Side-chain replacements in a minibinder against a Megasphaera single-stranded DNA-binding protein

The starting design is a 64-residue minibinder that lays its first and third helices across strands and neighbouring loops of its target, a single-stranded DNA-binding protein from Megasphaera. All structures and outcomes described here are computed from models of the interface, not measured.

Target sequence: MNLCFISGNLGDDPRNSMTTNGQSVTRFSLASKKKYIDSNGETKEITNWHRIIAWNSLADDATLLSKGDYVEVKGAESTHSYEKDGEKKYITEIVAASITVPLGYFRNKQER

Starting binder sequence: SPMLSEDDESRVRTYALVFGVDEEVLTRALEEYLRRNGGKVDPDEAEEVLYIAAQAAAEAEESS

Backbone model:
Amino acid sequence: MNLCFISGNLGDDPRNSMTTNGQSVTRFSLASKKKYIDSNGETKEITNWHRIIAWNSLADDATLLSKGDYVEVKGAESTHSYEKDGEKKYITEIVAASITVPLGYFRNKQER
Amino acid sequence: SPMLSEDDESRVRTYALVFGVDEEVLTRALEEYLRRNGGKVDPDEAEEVLYIAAQAAAEAEESS
């Protein structure tokens, strides 16, 4: 089972489009940050970027999001390859089953 | 499936997991796409094919 629970902030506004078969699709990126203490006792931060894809009703809901919004995504990873300039490249996307805005974030957003 | 690449099989597993449907249903759908497309895969089209098949399979389960 390859389920993912990812939380983070949108890197840019979502990109929505309609396929030729009439399916709504939305893509956005999430930045997940983790803090750790290195061998020198200093606090360090690493940012992991995740590509999210959502379909139809979830895709339409995702258009309500904006750059910087905090969300939690449940889904599964899909990695595929493509060729660019004669080299094989890889891209990993998370196919979303759900997208959730935690209530605490909603309260904080209103205070802004 | 001997017709599907590793990337195709990964896509099938992902969409089957996300939508809670049988991998074999999605494998059949992607194999049909490959037959229509002469064995060539456009990743965006493949994901749409899998989504459509997964949605249809999920709806059929609800009506049974």

On binder helix 1, Asp7 hydrogen-bonds to target Ser81, Thr14 to the backbone of target Glu77, and Tyr15 to target Trp55. Binder Leu17 and Val18 cover a largely nonpolar target patch that includes Met1, Leu3, Ala76, Val95 and Ala97. On helix 3, Asp44 forms a salt bridge with target Arg27, Glu47 lies near target Glu93, and Glu48 hydrogen-bonds to target Thr19 and Asn21. Binder Tyr51 rests against target Gln23, Trp55 and Asn56, and binder Ile52 also meets that glutamine.

The p.Glu47Ser variant looks, in prediction, like a better binder than the starting design. The glutamate on helix 3 places a negative charge close to target Glu93, whereas the small, neutral serine only grazes target Trp55. Relief of charge repulsion is the likely benefit. This variant becomes the incumbent, the best design so far and the basis for further replacements.

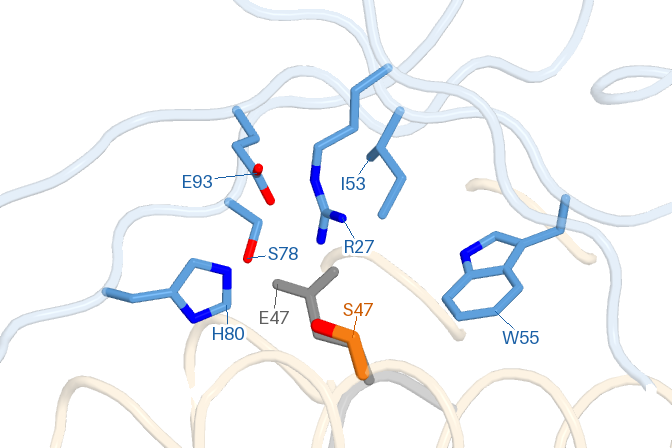
Binder p.Glu47Ser (old side chain gray, new orange) is shown with target Arg27, Trp55, His80 and Glu93 (blue). Each close-up shows one of several predicted models, with close polar atoms joined by dashes; a bond that most other predictions lack is treated as absent in the text.

The replacement p.Phe19Tyr seems to enhance predicted affinity and is carried forward. Phenylalanine at this helix 1 position just reaches target Val95, and tyrosine also brushes target Trp55 and Ala96. The added hydroxyl extends the side chain, but such light contacts do not clearly explain the gain.

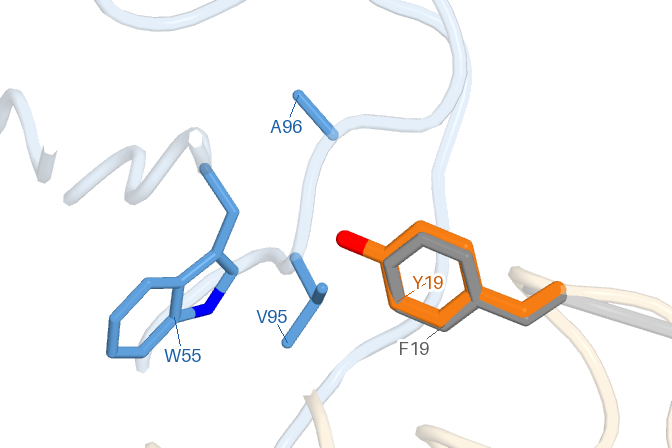
Binder p.Phe19Tyr is shown with target Trp55, Val95 and Ala96.

For p.Val18Thr/p.Tyr51Phe, the prediction amounts to a setback, and the incumbent stands. Binder Val18 sits against target Ala76, Val95 and Ala97. Threonine stays against the latter two and hydrogen-bonds to the backbone of Ala76 and Val95. Binder Phe51 keeps the ring contacts with target Trp55 and Asn56 but lacks the hydrogen bond to Asn56. Burying a hydroxyl in a nonpolar patch may cost more than its bonds return, although this variant alone cannot separate the two replacements.

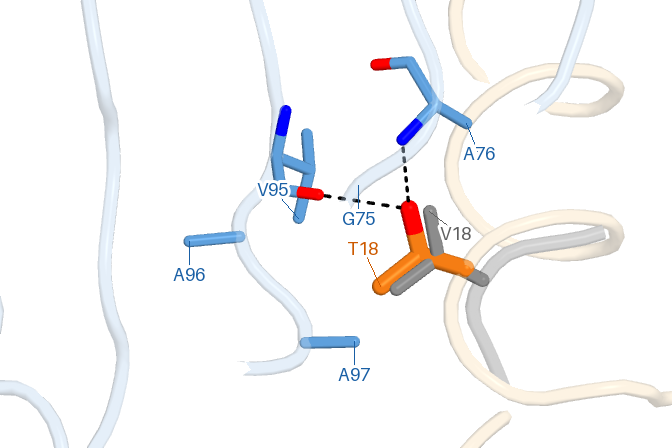
Binder p.Val18Thr is shown with target Ala76, Val95 and Ala97.

When p.Tyr15Ile is introduced into the incumbent, predicted binding is greatly weakened, and the replacement is dropped. The tyrosine on helix 1 hydrogen-bonds to target Trp55 and leans on target Val95. The variant cannot be placed reliably on the target, so its contacts are unknown. A shorter, branched side chain without a hydroxyl presumably cannot bridge those residues.

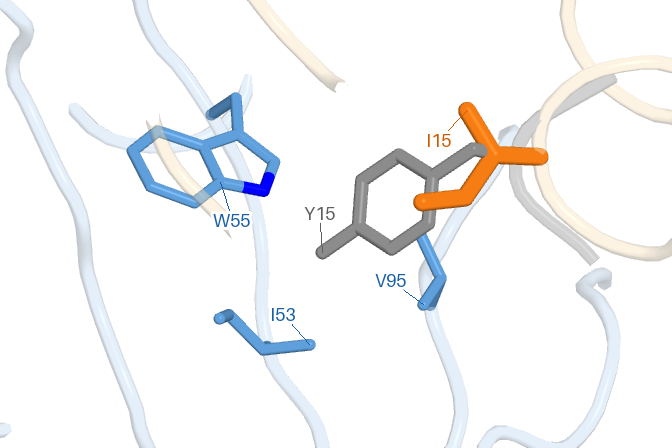
Binder p.Tyr15Ile is overlaid on the incumbent's pose beside target Ile53, Trp55 and Val95.

The expected effect of p.Ser10His/p.Arg11Pro on affinity is strongly beneficial, and both replacements join the incumbent. On helix 1, Ser10 has no steady target contact and Arg11 only skims target Ser78 and His80. The new histidine lies against target Ser78 and Thr79 and hydrogen-bonds to the Thr79 backbone, while the proline fits against target Thr79 and His80. Elsewhere, binder Asp7 gives up its bond to the backbone of target Ser81 but gains close contact with that residue and a salt bridge to target Lys88. Binder Pro43 also meets target Tyr82. The pair appears to seat the helix more snugly along this strand, though neither replacement can be credited alone.

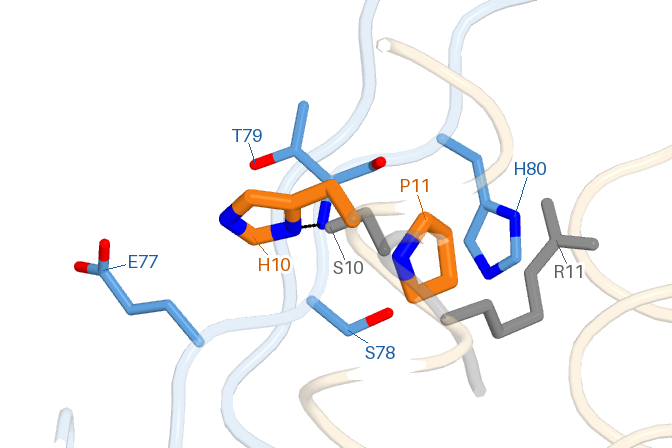
Binder p.Ser10His/p.Arg11Pro is shown with target Glu77, Ser78, Thr79 and His80.

The pair p.Asp7Met/p.Glu48Lys is predicted to render the binder far less potent at binding the target and is discarded. No dependable bound arrangement emerges. Methionine cannot reproduce the polar links of binder Asp7 to target Ser81 and Lys88. Lysine reverses the charge of binder Glu48, which hydrogen-bonds to target Thr19 and Asn21 and lies against target Gln23 and Trp55. Either change, or both, could be responsible.

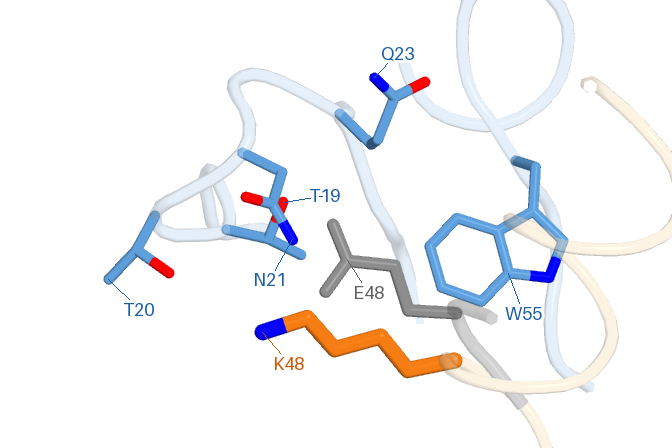
Binder p.Glu48Lys is overlaid on the incumbent's pose beside target Thr19, Asn21, Gln23 and Trp55.

The modelled p.Thr14Pro variant looks like a far worse binder than the incumbent and is not kept. The threonine on helix 1 nestles among target Ala76, Glu77, Ser78 and Val95 and hydrogen-bonds to the Glu77 backbone. Proline loses that bond and the Val95 contact. Although binder Val18 gains target Gly75, binder residues 7, 10 and 11 each lose a contact along the strand. Proline has no backbone amide hydrogen, so it may distort the helix here and spread the damage.

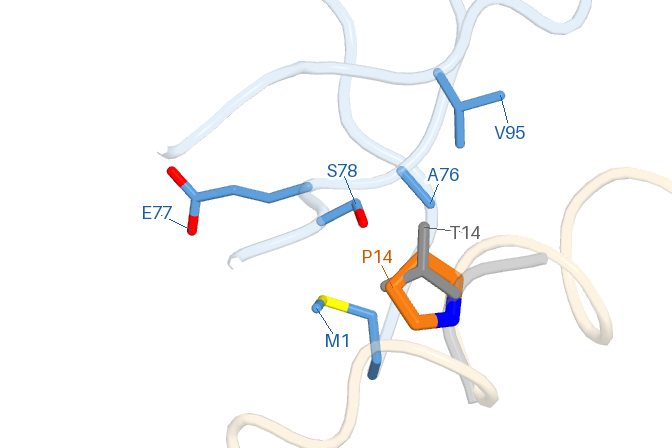
Binder p.Thr14Pro is shown with target Ala76, Glu77, Ser78 and Val95.

The replacement p.His10Leu seems to diminish computed affinity sharply, so histidine stays. Leucine makes only glancing contact with target Thr79, where histidine lies along target Ser78 and Thr79 and bonds to the backbone. Binder Pro11 also loses its hold on Thr79. This stretch of strand appears to reward a hydrogen-bonding partner more than nonpolar bulk.

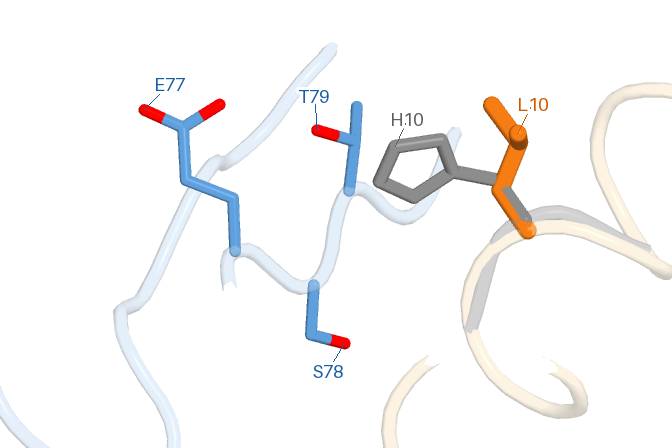
Binder p.His10Leu is shown with target Glu77, Ser78 and Thr79.

For p.Leu17Val, the prediction amounts to a neutral change, and the incumbent keeps leucine. The shorter valine on helix 1 still meets target Leu3 but no longer reaches target Met1. Contact with the very end of the target chain therefore seems to contribute little.

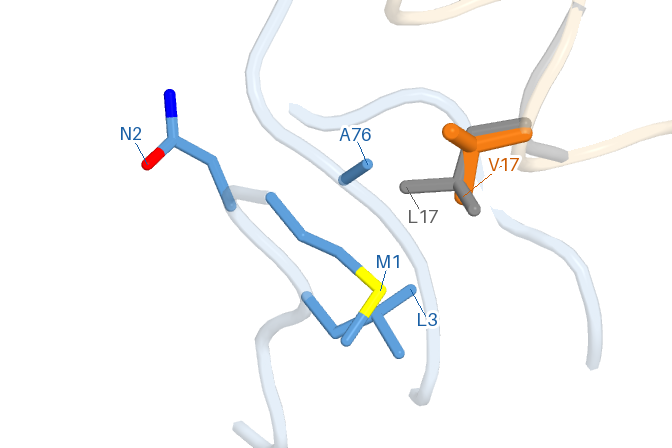
Binder p.Leu17Val is shown with target Met1, Asn2, Leu3 and Ala76.

When p.Asp7Leu is introduced, modelled binding is weakened, and aspartate is retained. Leucine lies against target Ser81 and Tyr90 but forms neither the hydrogen bond to Ser81 nor the salt bridge to target Lys88. Binder Leu17 also slips away from target Met1. The new nonpolar contact apparently does not repay the lost polar ones.

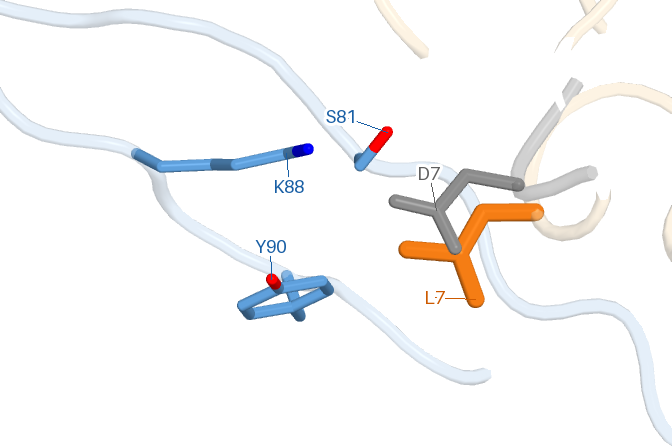
Binder p.Asp7Leu is shown with target Ser81, Lys88 and Tyr90.

No appreciable effect on affinity is expected from p.Ile52Tyr, which is not adopted. Either side chain on helix 3 rests against target Asn21 and Gln23. Elsewhere, binder Thr14 gains a hydrogen bond to target Asn2, and binder Tyr15 settles against target Trp55. However, binder Asp44 approaches the like charge of target Glu93, binder Leu17 leaves target Met1 and Leu3, and binder Glu48 loses its bond to target Thr19. These shifts may roughly cancel.

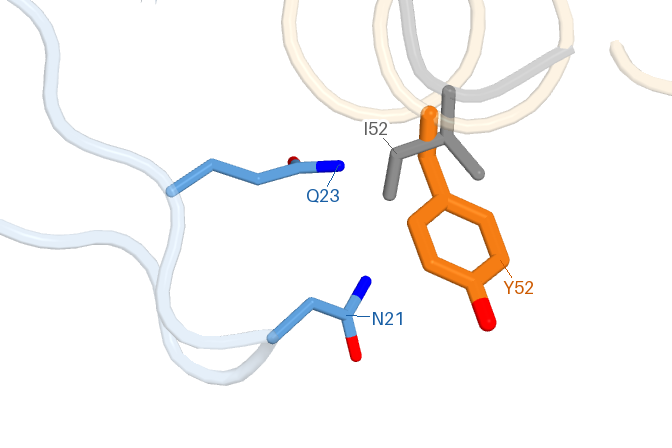
Binder p.Ile52Tyr is shown with target Asn21 and Gln23.

In the model, p.Pro11Phe renders the binder much less potent at binding the target, and it is set aside. Phenylalanine keeps the proline's contact with target His80 but not with Thr79. Binder Thr14 loses its close fit to target Glu77, and binder Ser47 loses the hydrogen bond it makes to target His80 in the incumbent. The large ring probably disturbs a site where both helices meet the target.

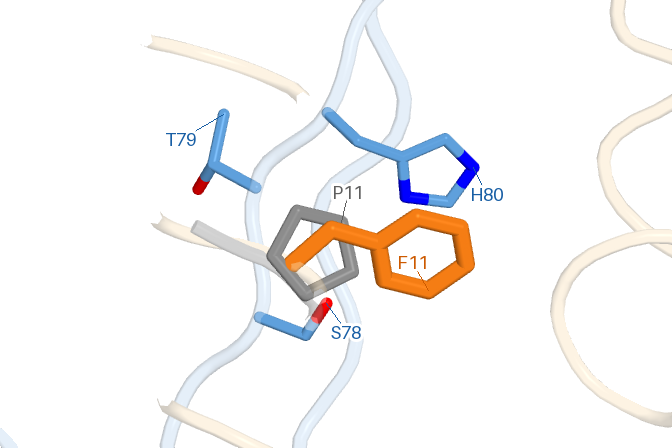
Binder p.Pro11Phe is shown with target Ser78, Thr79 and His80.

The p.Pro11Ala/p.Ser47Asn variant looks, by computation, like a far worse binder than the incumbent, which is unchanged. Its position on the target is too uncertain to assign contacts. Both original residues engage target His80, the proline through its ring and the serine through a hydrogen bond. Disruption around that histidine is plausible, but cannot be attributed to one replacement.

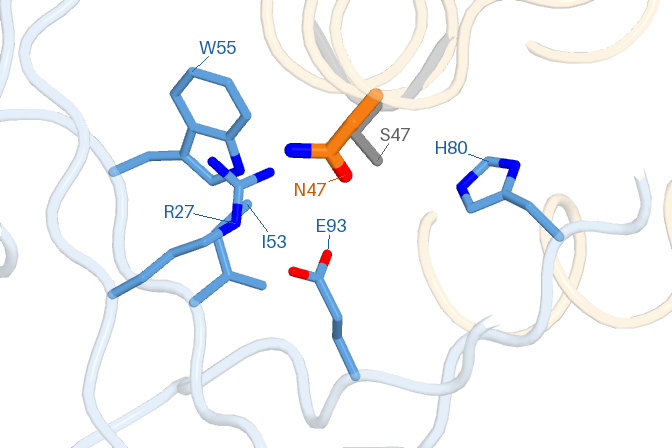
Binder p.Ser47Asn is overlaid on the incumbent's pose beside target Arg27, Trp55, His80 and Glu93.

The replacement p.Pro11Lys seems to diminish predicted affinity greatly, so proline remains. Lysine merely brushes target Ser78 instead of fitting against target Thr79 and His80. Binder Asp7 returns to the backbone of target Ser81, losing its close fit there and its salt bridge to target Lys88, and binder Pro43 leaves target Tyr82. This resembles the earlier arrangement with arginine at position 11, suggesting that the compact proline supports these neighbouring contacts.

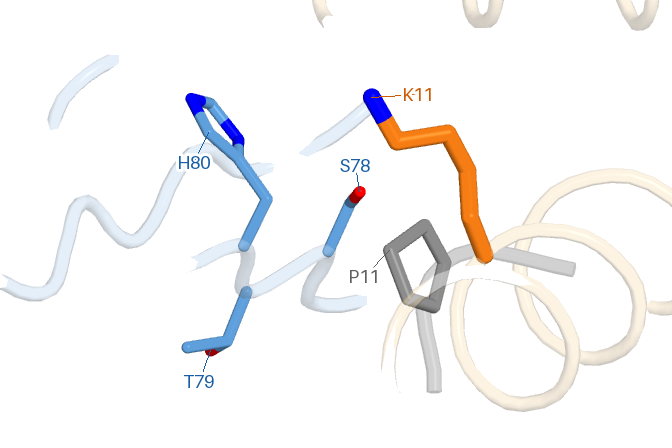
Binder p.Pro11Lys is shown with target Ser78, Thr79 and His80.

For p.Tyr51Val, the computed result is a setback, and tyrosine is kept. Valine still touches target Trp55 but loses target Gln23 and Asn56, including the hydrogen bond to the latter. Binder Tyr15 and Ser47 close in on Trp55 and binder Gln55 bonds to Asn56, yet these gains apparently cannot replace the broad face of an aromatic ring.

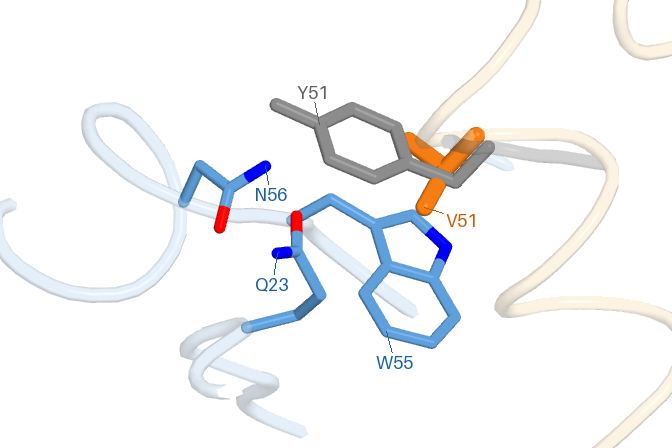
Binder p.Tyr51Val is shown with target Gln23, Trp55 and Asn56.

When p.Tyr51Phe is introduced alone, predicted binding is essentially unchanged, and the incumbent stands. Phenylalanine covers target Gln23, Trp55 and Asn56 without the hydrogen bond to Asn56. Binder Thr14 gains a bond to target Asn2, while binder Pro11 loses target Thr79. The ring thus seems to matter more than its hydroxyl. This also points to p.Val18Thr as the likelier cause of the earlier paired setback, although the incumbent has changed since then.

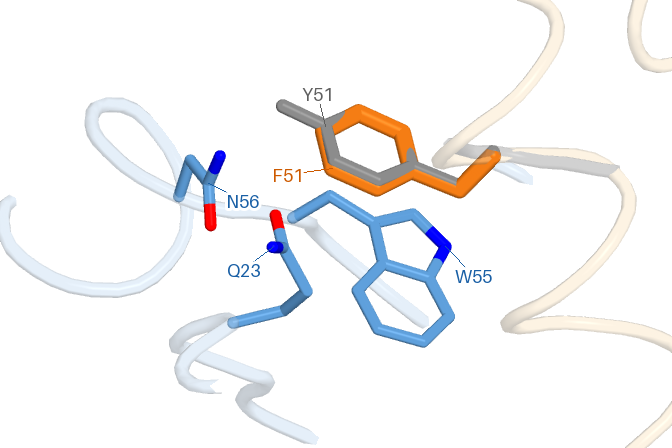
Binder p.Tyr51Phe is shown with target Gln23, Trp55 and Asn56.

The expected effect of p.Val18Tyr/p.Ser47Val on affinity is severely detrimental, and neither replacement is kept. The model finds no trustworthy placement for this variant. Tyrosine may be too large for the site formed by target Ala76, Val95 and Ala97, and valine cannot make the serine's hydrogen bond to target His80. Their separate contributions are unknown.

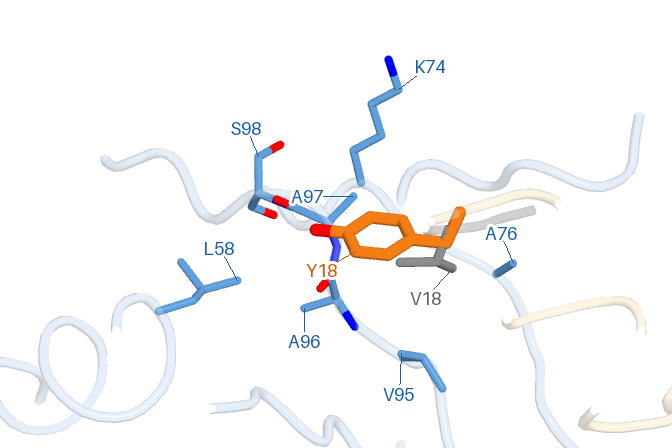
Binder p.Val18Tyr is overlaid on the incumbent's pose beside target Lys74, Ala76, Val95 and Ala97.

The best design overall is p.Ser10His/p.Arg11Pro/p.Phe19Tyr/p.Glu47Ser. It is predicted to bind far better than the starting design, and its interface is modelled with confidence.

Final binder sequence: SPMLSEDDEHPVRTYALVYGVDEEVLTRALEEYLRRNGGKVDPDEASEVLYIAAQAAAEAEESS

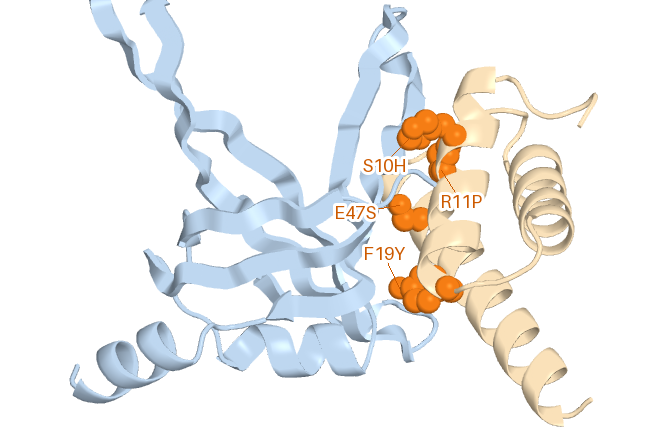
The final complex is shown with the target in pale blue, the binder in pale orange and the side chains that differ from the start as orange spheres.

The predictions favor a binder whose first helix follows the target strand from Ala76 to Ser81 closely. That calls for aspartate at binder position 7 to pair with target Lys88, histidine at 10 and threonine at 14 to bond to the strand's backbone, and proline at 11 against target His80. Around target Trp55 and Val95, they favor tyrosines at binder positions 15 and 19 and, on evidence from paired replacements only, a small nonpolar residue at 18. On helix 3 they favor a small, neutral serine at 47 and an aromatic ring at 51. Glutamate at 48 is worth keeping for its hydrogen bonds, though it is never replaced alone. Binder positions 17 and 52 tolerate valine and tyrosine, respectively. The changes to avoid are a negative charge at 47 beside target Glu93, leucine at 7 or 10, long or bulky side chains at 11, proline at 14, and branched aliphatic residues in place of the rings at 15 and 51.